# Designing a minibinder against an MntA antitoxin: interface notes

The target was the type VII toxin-antitoxin system MntA family adenylyltransferase antitoxin from Desulfallas sp. Bu1-1, possibly only one domain of it. The binder was a 63-residue minibinder with three helices.

Target sequence: MARTAHTPGLINIEPFIPALLKYFANNNDITAAYLYGSYGTGAQTPLSDVDLGILLTQGVKRTLIKQMEIESDIAGICRNDDINVLILNDGPVLLQFKVISTGRLLYERDPHTVNNFQEIFYPRSIF

Starting binder sequence: MDYRDFYTMQQLLYRAGDAEAALYAVRFLDELRASMSPADQERYRKQFDKYRRRLLDLAAAFQ

Folding the sequences together gives this model.
Amino acid sequence: MARTAHTPGLINIEPFIPALLKYFANNNDITAAYLYGSYGTGAQTPLSDVDLGILLTQGVKRTLIKQMEIESDIAGICRNDDINVLILNDGPVLLQFKVISTGRLLYERDPHTVNNFQEIFYPRSIF
Amino acid sequence: MDYRDFYTMQQLLYRAGDAEAALYAVRFLDELRASMSPADQERYRKQFDKYRRRLLDLAAAFQ
């Protein structure tokens, strides 16, 4: 049978990373992207989703619509619907820290912005 | 709870502290979906279904 869109198994987005980086670079609303969760730590199972943390550029509205737009775009690029996007700006502190502390930084538009974001969390209580 | 202070799905899940709040968030999702064009409803269908299920599961866990 010629099913090619999505099958059970470990998700591998590594072949799609060059296209993702191009997407991030061309989308000025996105200033950073992290790969985290079980994919980012190597603890994937065949049922695991791929989790991406997105830091939006200052001034961009952080809404459910924006989150769905980015998630849909990335799922299309990776040809895989098991993609979850988390918008990191003004989100829950413990979830932000989990992304920063366990994640792999995929993309940064401006190292200064990412450094400032991470420094705020590292000097502060985790809880 | 007034979830109008929430602006992402993660915030809705994180701040829904009881069944009433979670069910209110489900109504918010349903209203948002209904306000979209048919094309956008289909474009985001899987996201809406996923988010709705998560909130319903959360509401059930509180009861």

## The site

The binder sat on a target helix running from L64 to S72, the neighbouring strand from I83 to I87, and nearby loops. L64, I65 and M68 gave this surface a greasy stripe, while E69, E71, D73 and D81 surrounded it with negative charge. In the starting model, binder helix 3 supplied Y44, F48 and Y51 to the stripe and R43, K46 and K50 to the acids. Helix 1 ran past L64 and the strand, and L32 on helix 2 covered L64 and I65.

Structures and outcomes alike are computed, not measured: each verdict on binding reflects how a structure prediction model rated the modelled interface.

## Helix 3 tyrosines and T8 on helix 1

Applied to the starting binder, Y51→N was predicted to be detrimental to binding the target. Y51 had lain against the target's L64 and M68 and hydrogen-bonded to Q67 and E71. N51 kept only marginal contact with L64 and M68, probably because a small polar side chain covers greasy residues poorly. The parent sequence stayed as it was.

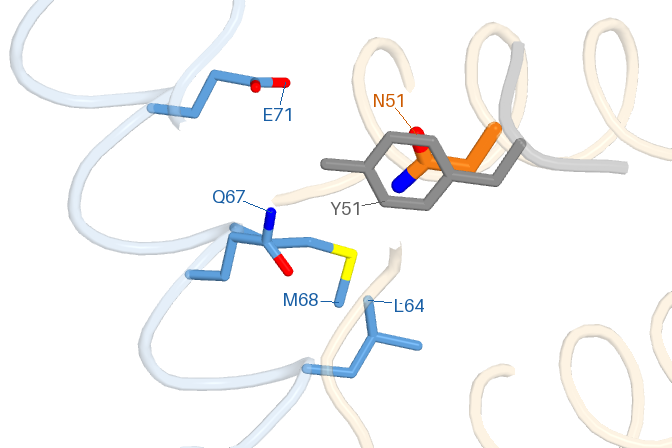
Close-up of Y51→N, with the old side chain in gray, the new one in orange and target residues L64, Q67, M68 and E71 in blue. Here and below, any dashes link polar atoms that lie close in one sampled model; some don't hold up in repeat predictions, and the text doesn't count them.

The next design paired T8→V with Y44→I: a probable large impairment, by prediction. V8 swapped T8's contact with I87 for one with L64, and I44 held M68 and E69 but lost S72. Elsewhere, binder K46 left D81, and binder D40 came close to E69, where two negative charges would be expected to repel. The mutations were not separated, and the parent was kept.

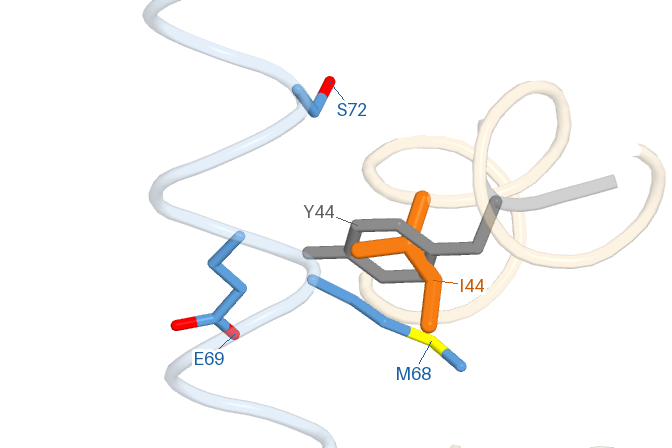
Close-up of Y44→I, with target residues M68, E69 and S72.

T8→F was then tried alone; relative to the parent sequence, predicted binding deteriorated. T8 had touched I87, whereas F8 found no steady partner on the target, perhaps because the large ring had no room there. New contacts from Y7 to P92 and from R54 to D49 did not make up for it, so T8 remained.

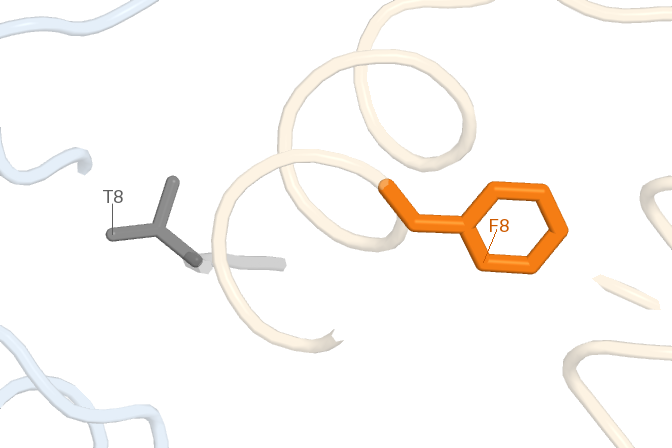
Close-up of T8→F, with the old binder laid onto the new pose and no target residue close enough to be drawn.

## Helix 2 and the charged side of helix 3

Applied together to the parent, L32→M and F48→D were predicted to be strongly detrimental to binding the target. L32 had covered L64 and I65, and F48 had rested on M68. The model could not place the new complex reliably, so there were no new contacts to read. A charged aspartate beside greasy M68 is a plausible culprit, but the pair was never split. Neither mutation was kept.

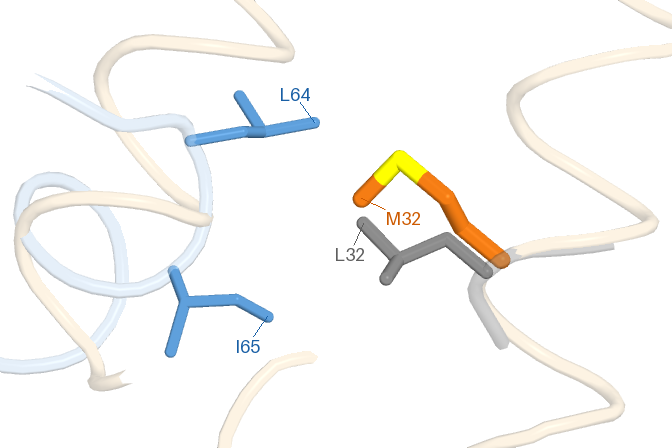
Close-up of L32→M, with the variant laid onto the earlier design's pose and target residues L64 and I65.

R43→K with Y51→F: a probable impairment, by prediction. R43 had formed a salt bridge with D73, while K43 only grazed S72. F51 still covered L64 and M68 but, lacking a hydroxyl, gave up the hydrogen bonds to Q67 and E71. Either loss could have mattered, and this design could not say which. The parent was unchanged.

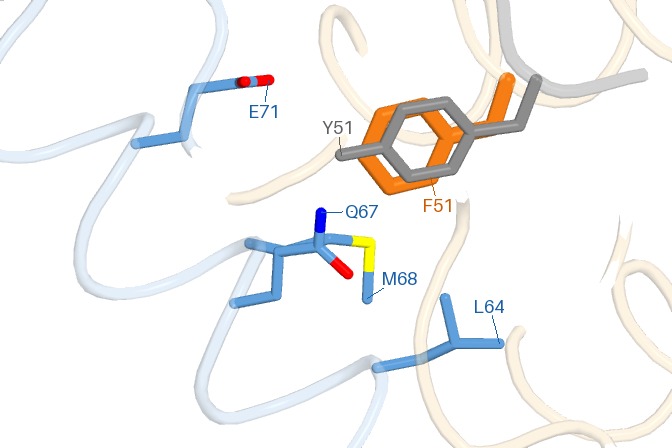
Close-up of Y51→F, with target residues L64, Q67, M68 and E71.

The following design combined F6→Y and Y44→L; relative to the parent sequence, predicted binding improved. Y6 made only slight contact with R62 and T63, where F6 had made none that lasted. L44 stayed on M68 and E69 while giving up S72, and R43 and Y51 settled against E69 and E71. Leucine's greasy side chain may suit M68 well, though credit could not be divided. Both mutations were carried forward.

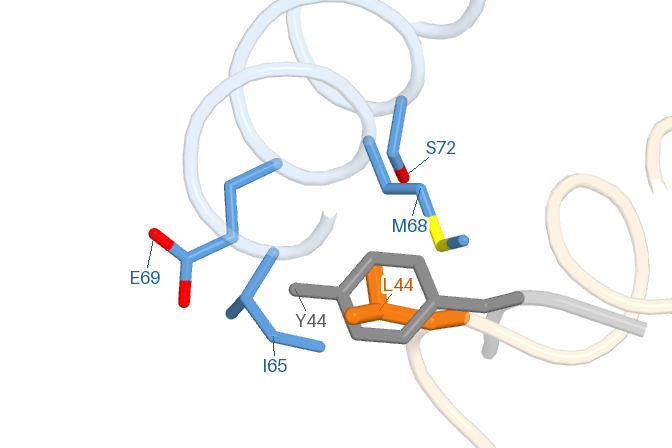
Close-up of Y44→L, with target residues I65, M68, E69 and S72.

Applied to this new parent, R4→H and K50→I were predicted to be strongly detrimental to binding the target. Position 4 had no steady contact before or after. K50, by contrast, had held a salt bridge with E71 and hydrogen bonds to N84 and the backbone of I83, and I50 replaced none of them. An uncharged side chain cannot pair with E71, which probably hurt. The parent kept R4 and K50.

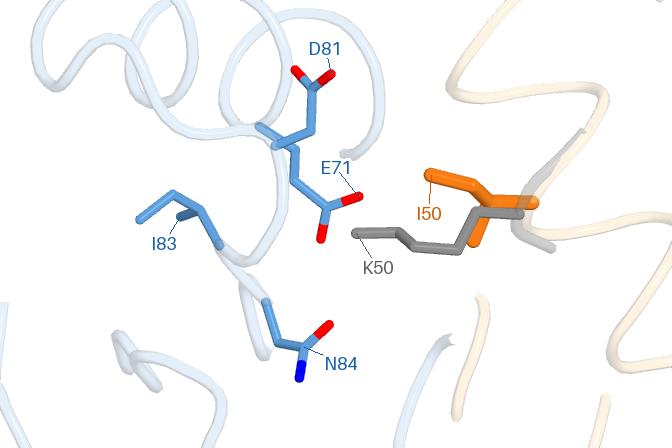
Close-up of K50→I, with target residues E71, D81, I83 and N84.

## Around L64 and M68

F28→T, on helix 2: a probable wash, by prediction. F28 had touched L64, and T28 reached nothing steadily. R43 also lost its contact with E69. That the outcome barely moved suggests F28 sat at the margin of the interface, adding little. The mutation was not adopted.

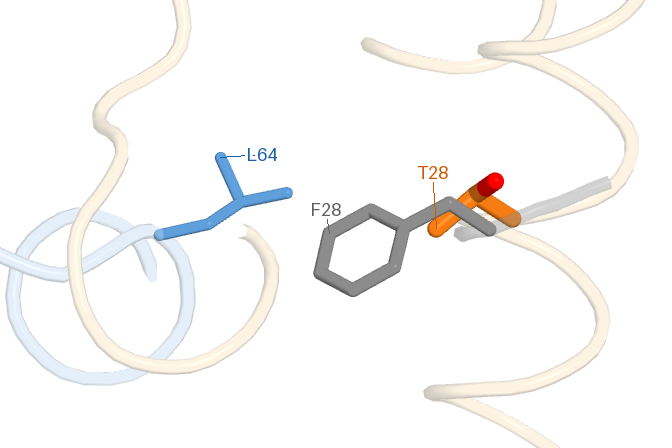
Close-up of F28→T, with target residue L64.

L12→N and F48→A came next; relative to the parent sequence, predicted binding deteriorated sharply. L12 on helix 1 had rested against L64, and F48 on helix 3 against M68. Once more the model gave no pose worth trusting. Both mutations removed greasy surface facing greasy target residues, a likely cause, but their shares are unknown. The parent stood.

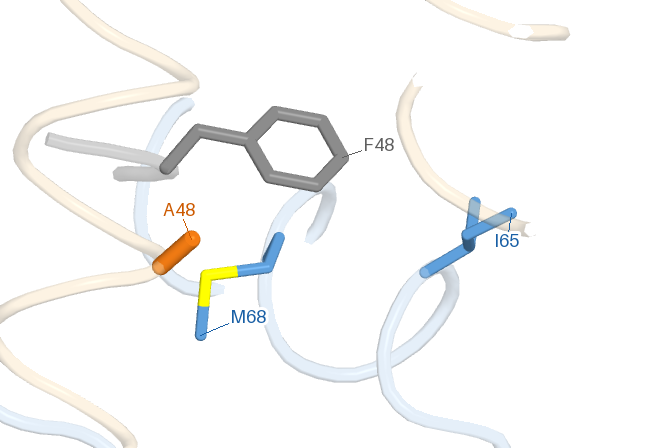
Close-up of F48→A, with target residues I65 and M68.

## Helix 1 along the strand, and K46

Applied to the parent sequence, Y7→F was predicted to be neutral for binding the target. The backbone hydrogen bond between position 7 and L64 survived, and F7 also lay against L64. Q10 lost its hydrogen bond to Q67 and Y51 its contacts with L64 and M68, while R54 gained a salt bridge with D49. In this pose Y7's hydroxyl had no listed partner, so losing it probably cost little. Y7 was retained.

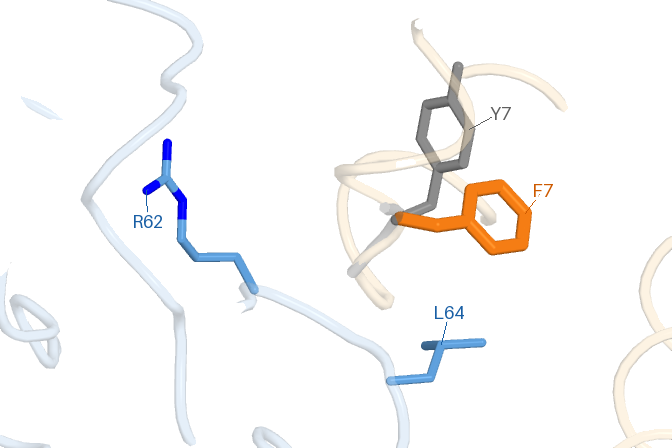
Close-up of Y7→F, with target residues R62 and L64.

K46→Y, on helix 3: a probable wash, by prediction. K46 had formed a salt bridge with D81. Y46 still lay against D81 and hydrogen-bonded to its backbone. Tyrosine's polar hydroxyl may have offset the lost charge. K46 stayed in the parent.

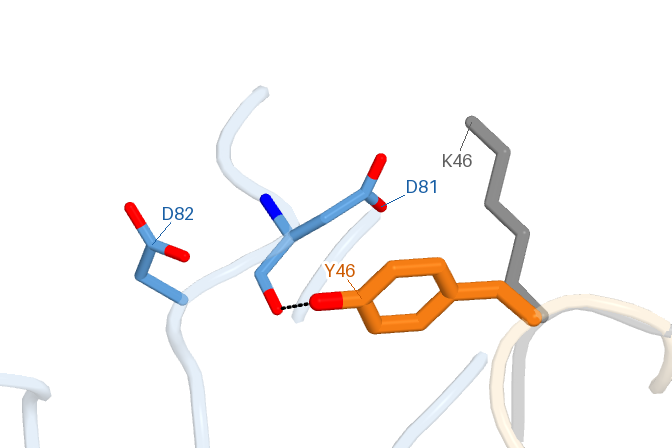
Close-up of K46→Y, with target residues D81 and D82.

Q10→E was tested alone; relative to the parent sequence, predicted binding improved. E10 kept the same partners as Q10, a hydrogen bond to Q67 and contact with L86. Elsewhere R43 came off E69 and R54 lost a hydrogen bond to N84. The contacts therefore do not explain the gain. E10 joined the parent.

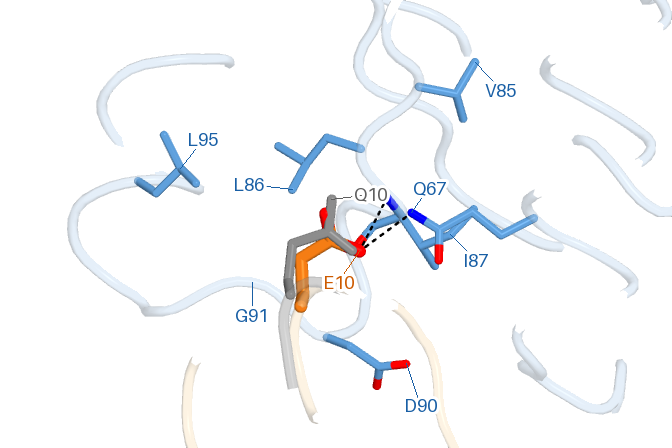
Close-up of Q10→E, with target residues Q67, V85, L86, I87, D90, G91 and L95.

Applied together to the updated parent, M9→P and L29→I were predicted to be strongly detrimental to binding the target. M9 had touched L64 and made a backbone hydrogen bond to Q67. P9 touched both residues but lost that bond, as expected of proline, which has no backbone N–H and fits poorly inside a helix. L29 had been marginal, and I29 was too. Proline is the likelier problem, though untested alone. The parent was left alone.

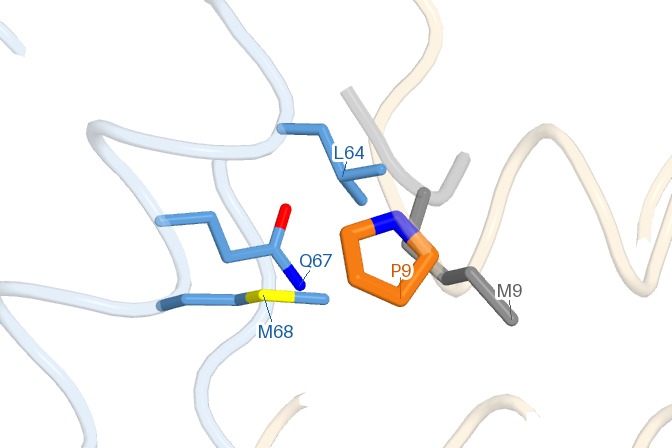
Close-up of M9→P, with target residues L64, Q67 and M68.

## The N-terminal loop, Y7 and position 44

R4→V with Y51→F: a probable improvement, by prediction. V4 made no steady contact, and R4 had only brushed T63. F51 kept L64, M68 and E71 but lost Q67 and the hydrogen bond to E71. The whole binder shifted: Y3 moved onto R62, T63 and L64, while T8 left R62 and I87. The new contacts from Y3 may account for the gain, but neither mutation can claim it. Both entered the parent.

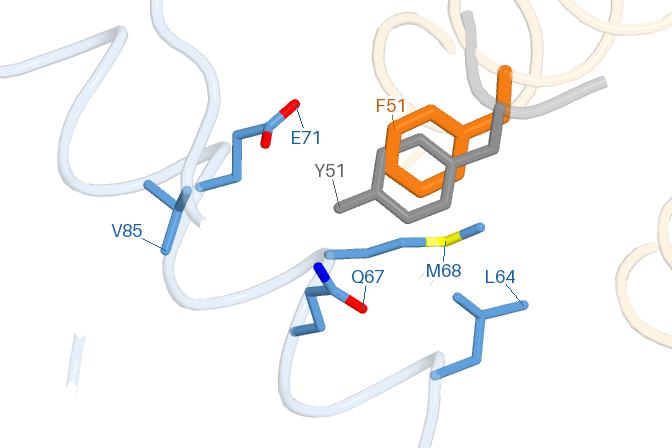
Close-up of Y51→F, with target residues L64, Q67, M68, E71 and V85.

In the shifted pose, Y7 hydrogen-bonded to E71 and N84 and lay against V85 and L86. Y7→A and L44→Y were introduced together; relative to the parent sequence, predicted binding deteriorated. A7 kept only a backbone hydrogen bond with L64, since alanine has neither ring nor hydroxyl. Y44 lost I65, Y3 left its new partners, and T8 returned to R62 and I87. The parent held.

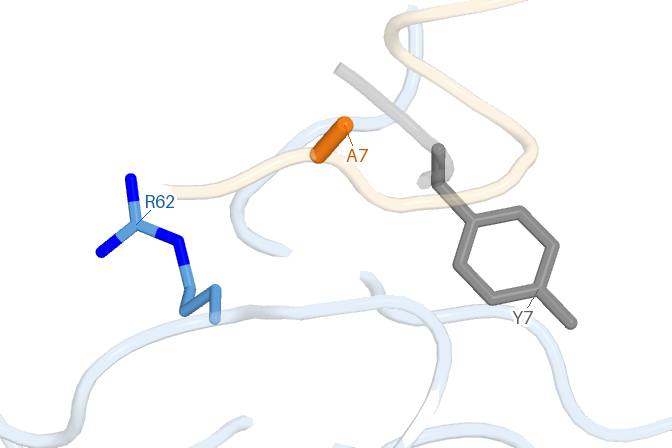
Close-up of Y7→A, with the old binder laid onto the new pose and target residue R62.

Applied to the same parent, L44→Y with K46→V was predicted to be detrimental to binding the target. Y44 again lost I65. V46 still touched D81, but an uncharged side chain could not keep the salt bridge, a probable part of the cost. L32 and F48 also came away from I65, though R43 gained a salt bridge with D73. Neither mutation was carried on.

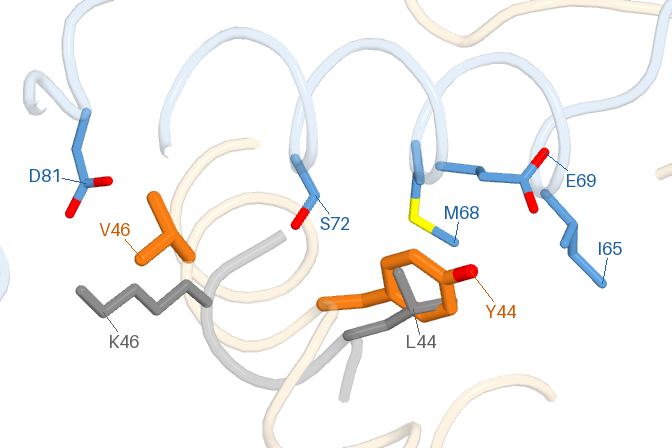
Close-up of L44→Y and K46→V, with target residues I65, M68, E69, S72 and D81.

L44→Y by itself: a probable large impairment, by prediction. Y44 reached M68, E69 and S72 but not I65. The binder shifted, and Y3 lost T63, L64 and a hydrogen bond to Q67. Tyrosine's bulkier, more polar side chain may simply fit this spot less well than leucine. Why the drop was larger than in the two paired designs is not clear from the contacts. L44 stayed.

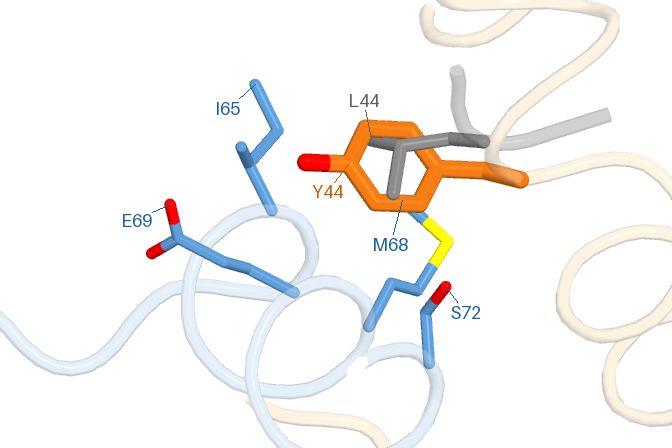
Close-up of L44→Y, with target residues I65, M68, E69 and S72.

Y7→H was also made alone; relative to the parent sequence, predicted binding deteriorated sharply. H7 touched only N84, losing E71, V85 and L86, and F51 came off L64. Histidine's smaller ring, without tyrosine's hydroxyl, probably could not replace those contacts. The parent sequence remained the best.

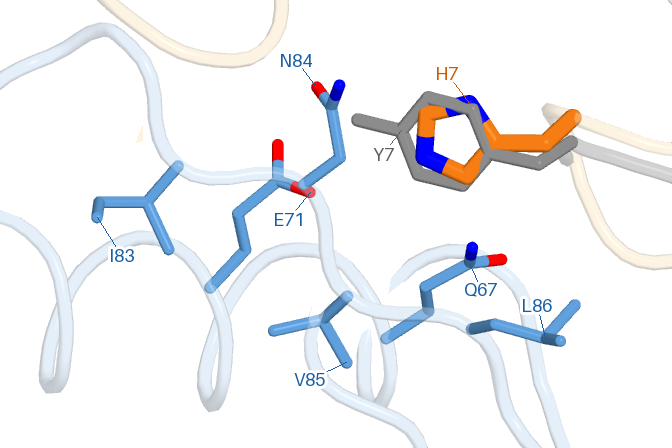
Close-up of Y7→H, with target residues Q67, E71, I83, N84, V85 and L86.

## The whole interface

The best design carried R4→V, F6→Y, Q10→E, Y44→L and Y51→F, and was predicted to bind far better than the starting binder.

Final binder sequence: MDYVDYYTMEQLLYRAGDAEAALYAVRFLDELRASMSPADQERLRKQFDKFRRRLLDLAAAFQ

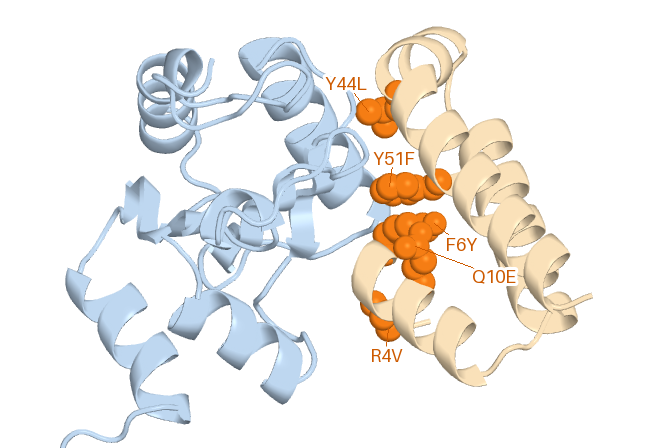
The whole final complex, with the target in pale blue, the binder in pale orange and the side chains that differ from the start as orange spheres.

## What this target wants from a binder

The predictions favor greasy side chains on helix 3 against I65, L64 and M68. Leucine at position 44 has the firmest support, because returning it to tyrosine alone was costly. Position 51 favors an aromatic ring: asparagine did worse, and phenylalanine appeared in both a weaker and a stronger design, each time with a partner mutation. F48 probably matters too, since aspartate and alanine both accompanied large losses, but never alone.

Around that stripe, the acids call for positive charge. K50 faces E71 and K46 faces D81. Losing K50 coincided with a large drop, though alongside another mutation. At K46, tyrosine was tolerated in an earlier parent, while valine appeared only in a weaker pair.

On helix 1, the final pose favors tyrosine at position 7, able to reach E71, N84, V85 and L86 together. Phenylalanine was tolerated only in the earlier pose. Glutamate is favored at position 10, for reasons the contacts leave open, and small T8 did better than phenylalanine.

The predictions advise against bulky aromatics at position 8 and histidine at position 7. They also give reason for caution, short of proof, about proline at position 9 and about polar or shortened side chains facing L64 and M68.